# Tuning a minibinder against the TonB C-terminal region

Target, the C-terminal region of TonB: MARRRIQLVWLVAALLLVCSARARAEEEKVNTIREAIAKIGSCWKPPPLARANPIDITVIVSFNRAGEILGRPRITYESEQATDNDRVEYRVAVMEALQRCSPMPFTDSMAGAVAGRPFAIQFHNRKPPPPQPTEKRAWLTPKIL

Starting minibinder: GPEVKIYIPPEYKDEIARVLKIYLKRKANGSDEIDESDELLKDLSPDFIRLIIEFFELMIEDYLQ

Every structure and outcome below comes from computer prediction, and none from laboratory measurement.

## The far end of binder helix 3

The first candidate carries D62Q, at a helix 3 aspartate that has no steady contact with the target. Computed binding is essentially unchanged. The glutamine finds no partner either, so the charge here seems to matter little. The starting design stays in place.

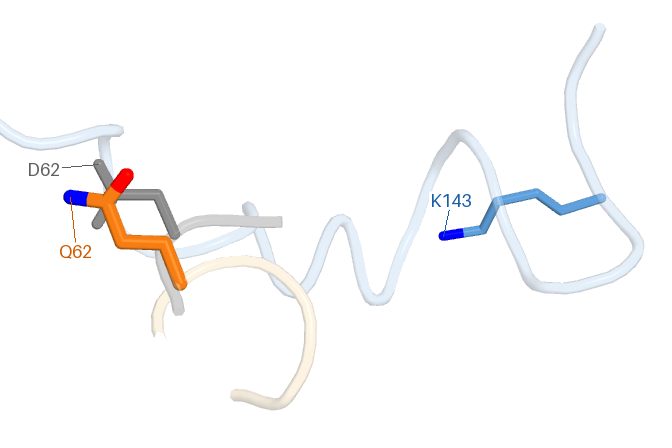
D62Q near target K143, with the old side chain in gray, the new one in orange and target residues in blue, as in all the close-ups. Here and below, any dashes link polar atoms that lie close in one sampled model; the text goes by what most predictions agree on, which may be fewer bonds.

M59N changes another helix 3 residue with no lasting target contact. This candidate is disfavored by the calculation. N59 also stays clear of the target, so contacts do not explain the result. A short polar side chain may support the binder's helix less well than methionine.

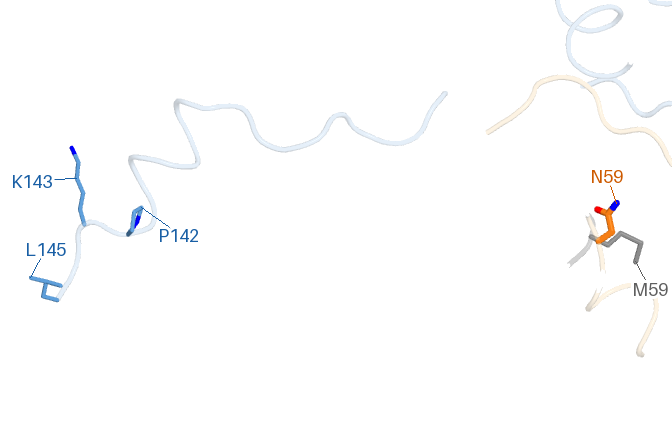
M59N with target P142, K143 and L145.

## Strand 1 and the face of helix 3

Next comes P2I/R50M/L51E/E54L. In strand 1, binder P2 rests against target P46. In helix 3, R50 hydrogen-bonds to target S109 and the N31 backbone, while L51 sits among target I33, M110, A113 and F119. Binder E54 lies against target T32 and I33 and hydrogen-bonds to the backbone of I33 and R34.

Predicted affinity decreases sharply, and the model cannot place the binder reliably. Putting a charge in a hydrophobic patch and removing hydrogen-bonding side chains are both plausible causes, but their effects cannot be separated here.

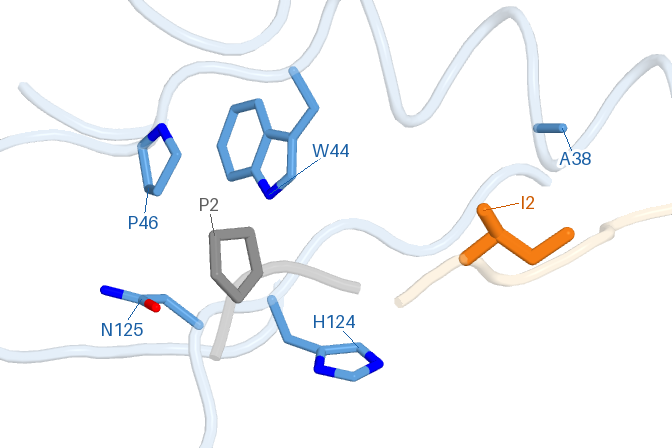
P2I, laid onto the earlier design's pose, with target A38, W44, P46, H124 and N125.

Y7K/A17K/I34P/L51F is also built on the starting design. Binder Y7 pairs its backbone with target A120 and leans on A120 and Q122, and L51 occupies the hydrophobic patch. Binder A17 and I34 have no steady target contacts.

The candidate comes out far behind in the prediction. K7 keeps only the backbone bond, and F51 adds target V114 to the leucine's partners. Binder P2 reaches target W44, but binder G1 loses its backbone bond to target R126. The ring may crowd the patch, or the proline may strain its loop.

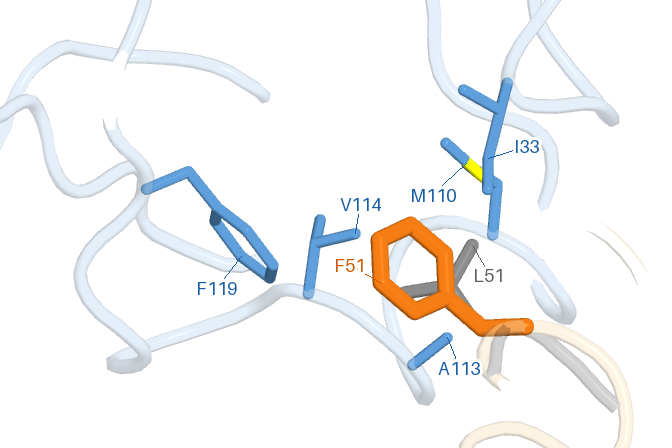
L51F with target I33, M110, A113, V114 and F119.

The following candidate is Y7K/P9I/V19I/L51M. Besides changing Y7 and L51 again, it replaces binder P9, a loop residue against target P118 and F119, and V19, a helix 1 residue away from the target.

Computed binding goes up, making this the best design so far, and all four mutations carry forward. K7 keeps the backbone bond and touches target Q122, I9 meets target P118 and A120, and M51 contacts target I33, A113 and F119. Binder F55 now reaches F119 as binder I8 leaves it, and binder E3 no longer leans on target H124. Flexible methionine may let the hydrophobic face settle more comfortably, though no single mutation can take the credit.

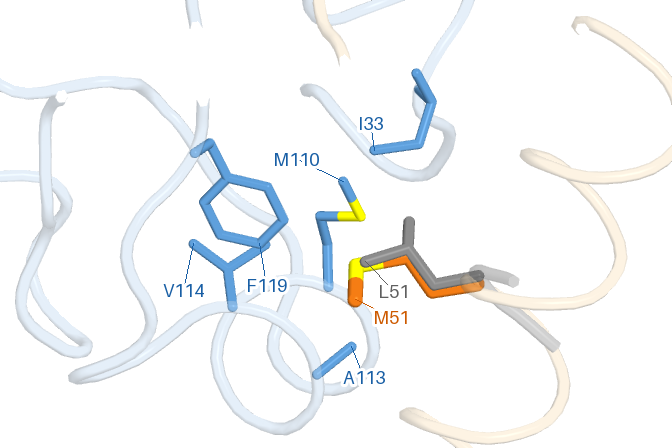
L51M with target I33, M110, A113, V114 and F119.

G1A/Y12V/F48L/M51I alters four interface positions. Binder G1 makes the backbone bond to target R126, Y12 in helix 1 covers target R117 and P118, F48 also meets R117, and M51 fills the hydrophobic patch.

By the model, this candidate is much less likely to bind. A1 only grazes target R126 and P128, and V12 loses hold of the target, although L48 still meets R117. I51 trades target F119 for M110. Elsewhere, binder I9 gains target I60, E3 regains side contact with target H124, and K7 leaves target Q122. Poorer coverage of the target's R117–F119 stretch may be part of the cost.

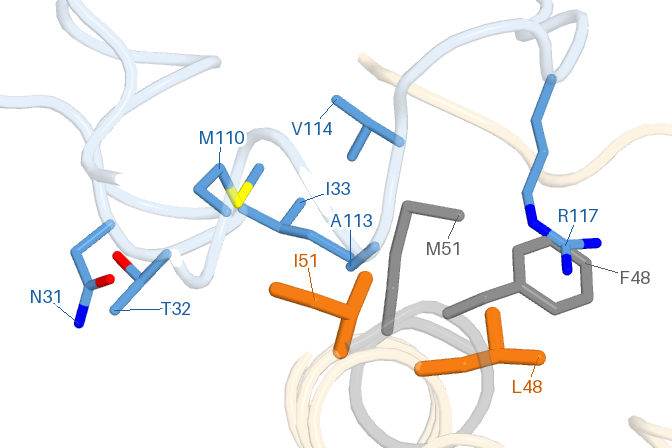
M51I and F48L with target N31, T32, I33, M110, A113, V114 and R117.

Y12P/D47Y/F48V/R50W replaces the same two aromatic residues beside target R117, along with binder D47 and R50, which both hydrogen-bond to target S109. D47 also touches target A113. The calculation strongly disfavors the combination and yields no dependable binding arrangement. Proline could disturb helix 1, and bulky rings may suit the polar S109 site poorly.

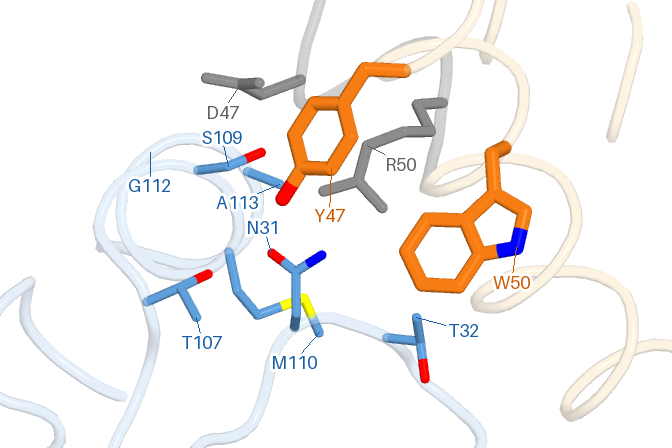
D47Y and R50W, laid onto the earlier design's pose, with target N31, T32, T107, S109, M110, G112 and A113.

## Individual side chains along the strand and helix

V4L lengthens a strand 1 side chain that nestles among target I40, G41, W44 and F123. Computed binding goes down steeply. Leucine contacts target I37, I40 and F123, leaving G41 and W44. Binder G1 and E3 lose their backbone bonds to target R126 and H124, and K7 loses touch with target Q122. The pocket appears sized for valine, with the larger residue prying the paired strands apart.

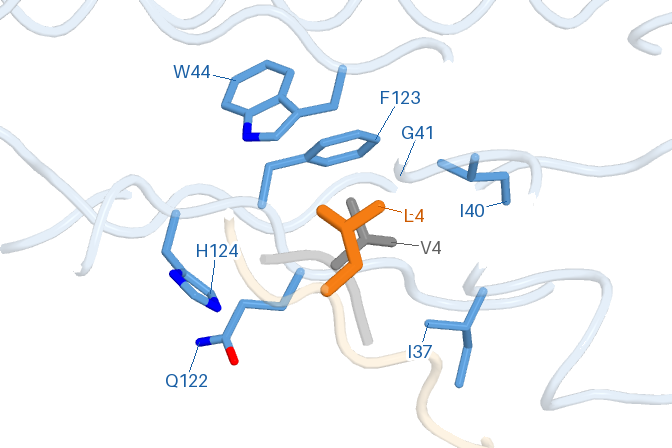
V4L with target I37, I40, G41, W44, Q122, F123 and H124.

E54F replaces the binder glutamate that hydrogen-bonds to the backbone of target I33 and R34. The prediction puts this candidate far behind, with no trustworthy placement on the target. Backbone NH groups at the start of a helix welcome a carboxylate, so E54 probably caps this target helix, which phenylalanine cannot do.

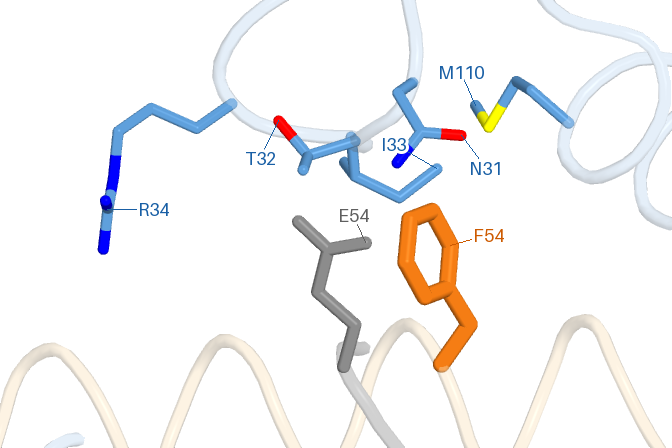
E54F with target N31, T32, I33, R34 and M110.

One helical turn along, L58H changes a leucine lying against target I33. Predicted affinity decreases. Histidine contacts target R34 instead, and binder E54 loses its contact with I33 and its bonds to the target backbone. Gains elsewhere, including a salt bridge from binder E15 to target R117, do not compensate. Leucine likely helps keep helix 3 seated where E54 can make those bonds.

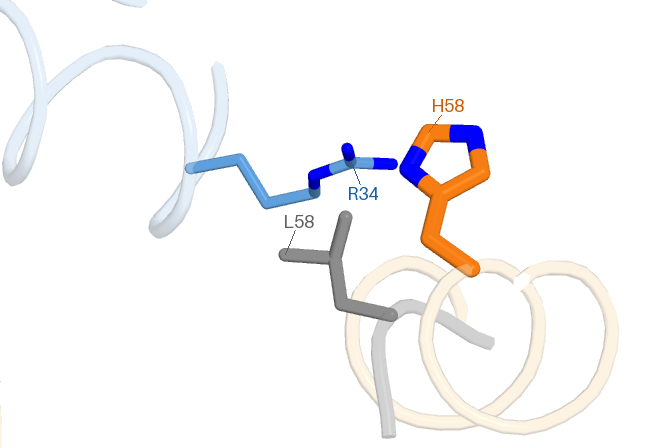
L58H with target R34, the old binder laid onto the new pose.

D47I swaps the binder aspartate that touches target S109 and A113 and hydrogen-bonds to the serine. The model finds this candidate less likely to bind. Isoleucine touches both residues but cannot make the hydrogen bond, suggesting that polarity is useful here.

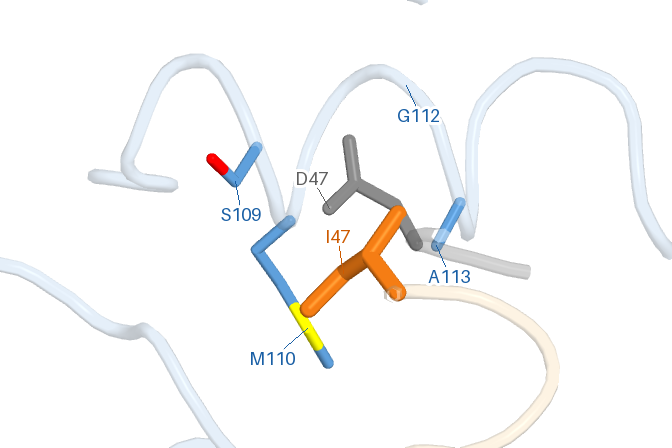
D47I with target S109, M110, G112 and A113.

K7R changes the strand lysine that pairs with the backbone of target A120 and lies against Q122. The two designs come out about level in the prediction. Arginine keeps the backbone bond without the Q122 contact, so that side-chain contact seems dispensable. K7 is retained.

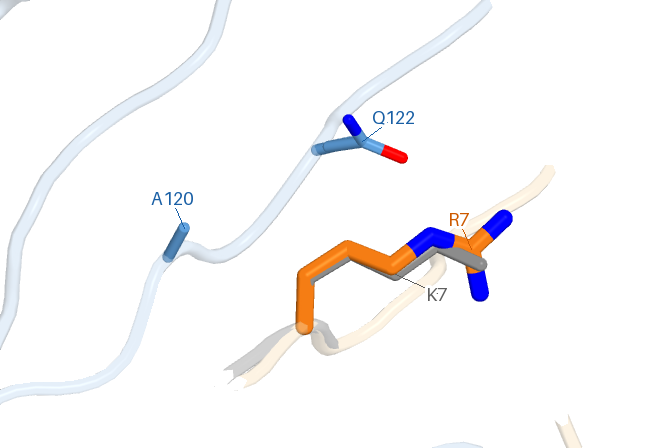
K7R with target A120 and Q122.

## Helix 1, the loop and the neighboring contacts

I16Y puts an aromatic ring at a helix 1 position with no steady target contact. The calculation favors it, and it becomes the best design so far. Y16 itself only brushes target R117. Binder I9, however, adds target I60 and F119, while binder Y12 lets go of R117 and D47 lets go of target A113. The benefit may be indirect, through a better seating of the loop that carries I9.

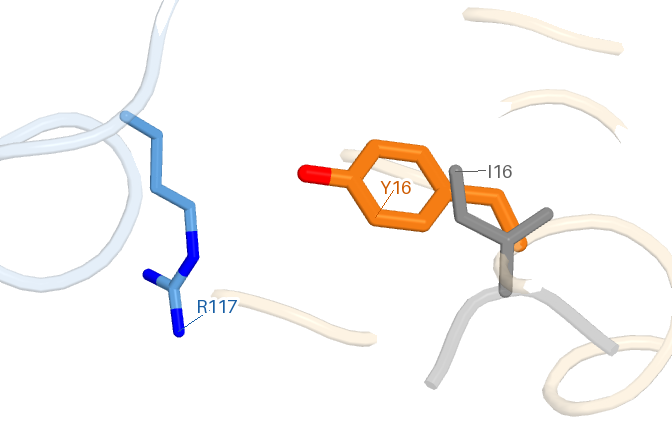
I16Y with target R117.

On this new background, R50Y replaces the binder arginine that hydrogen-bonds to target S109. Computed binding goes down. Tyrosine makes no lasting target contact, and binder I9 loses target I60 and F119, while Y12 and D47 regain target R117 and A113. Arginine's long, flexible polar side chain probably reaches the serine more easily than a rigid ring does.

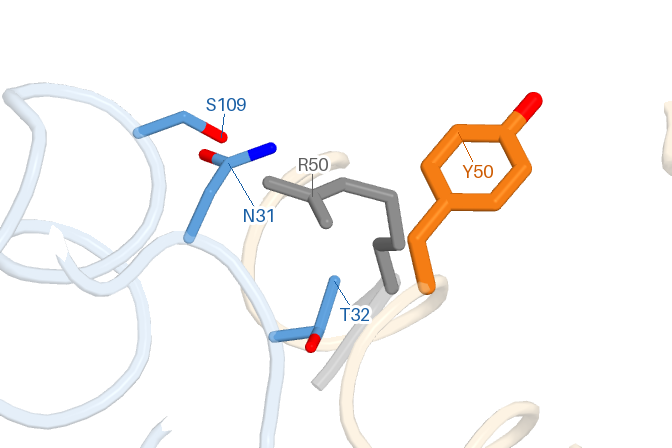
R50Y with target N31, T32 and S109.

I9P/D14P/K25R/F55L restores the original loop proline and makes three other changes. Binder I9 touches target I60, P118, F119 and A120, and F55 spans target I33 and F119. D14 and K25, in helix 1, have no steady target partners.

This candidate comes out behind in the prediction. P9 keeps the isoleucine's contacts except A120, and L55 reaches only I33, while binder E3 gains side contact with target H124. Reduced hydrophobic coverage could be responsible, as could the proline introduced into helix 1.

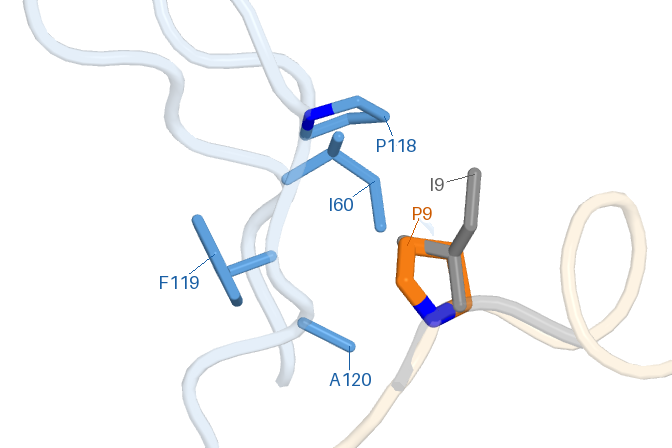
I9P with target I60, P118, F119 and A120.

E3S/K7F/M51V/F55L changes both strand 1 and helix 3. Binder E3 and K7 pair with the backbone of target H124 and A120, with K7 also touching Q122. M51 and F55 both contact target I33 and F119, and M51 also meets A113.

Predicted affinity decreases. The backbone bonds survive, F7 still touches Q122, and S3 adds a hydrogen bond to H124. V51 picks up target M110, but neither it nor L55 reaches F119, and binder I9 loses target I60. The shorter helix side chains may leave the hydrophobic patch underfilled.

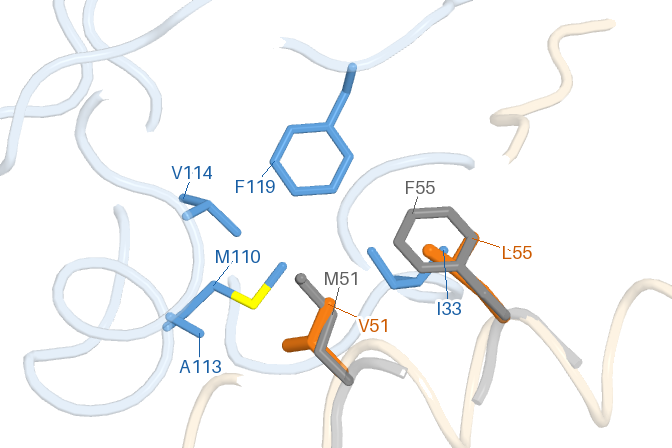
M51V and F55L with target I33, M110, A113, V114 and F119.

In E3L/V4A/Y16N/E54D, the residues replaced are binder E3, paired with target H124; V4, in the pocket by target W44; Y16, close to target R117; and E54, bonded to the backbone of target I33 and R34.

The candidate is far less likely to bind, by the model, and its position on the target is unresolved. Alanine may leave the pocket partly empty, and aspartate may be too short to cap the helix, but neither change is tested alone.

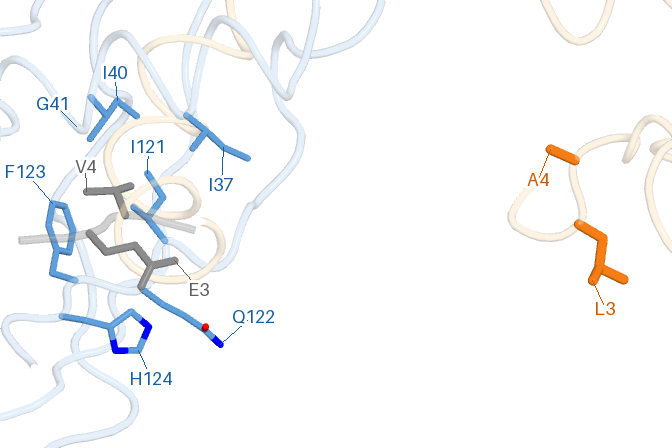
V4A and E3L, laid onto the earlier design's pose, with target I37, I40, G41, I121, Q122, F123 and H124.

## The whole interface

The best design overall carries Y7K/P9I/I16Y/V19I/L51M. It comes out far ahead of the starting design in the prediction, and its interface is modelled with confidence.

Final minibinder: GPEVKIKIIPEYKDEYARILKIYLKRKANGSDEIDESDELLKDLSPDFIRMIIEFFELMIEDYLQ

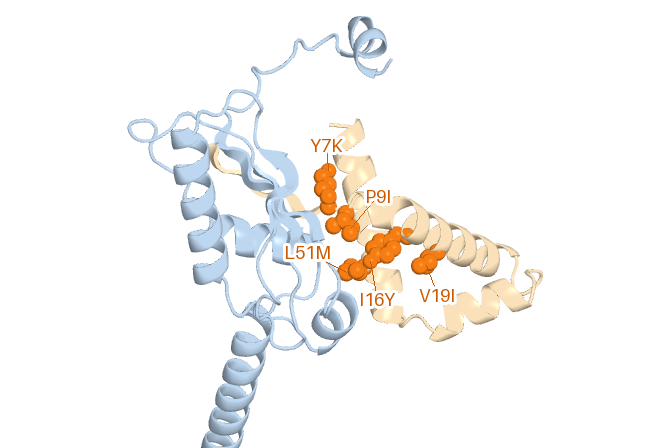
The final complex, with the target in pale blue, the binder in pale orange and side chains that differ from the start as orange spheres.

The predictions favor a binder strand that pairs with target A120, Q122, H124 and R126 through the backbones of binder positions 7, 5, 3 and 1. Position 7 accepts lysine or arginine, whereas position 4 prefers compact valine to leucine. Binder I6 adds hydrophobic contact with target A36, I37, F119 and I121.

Around target I33 and F119, the favored design presents hydrophobic M51, F55 and L58 from helix 3 and I9 from the loop. Aromatic Y12 and F48 cover target P118 and R117, and tyrosine is preferred to isoleucine at binder position 16. Support for the choices at 9, 12, 48, 51 and 55 comes only from combined mutations.

At the polar sites, the predictions favor binder E54 against the backbone of target I33 and R34, and binder D47 and R50 beside target S109. Binder E61 forms a salt bridge to target R34, though it is never varied. The changes to avoid, by the model, are hydrophobic or aromatic replacements at 47, 50 and 54, a larger residue at 4, histidine at 58, and asparagine at 59, even though that last position does not steadily touch the target.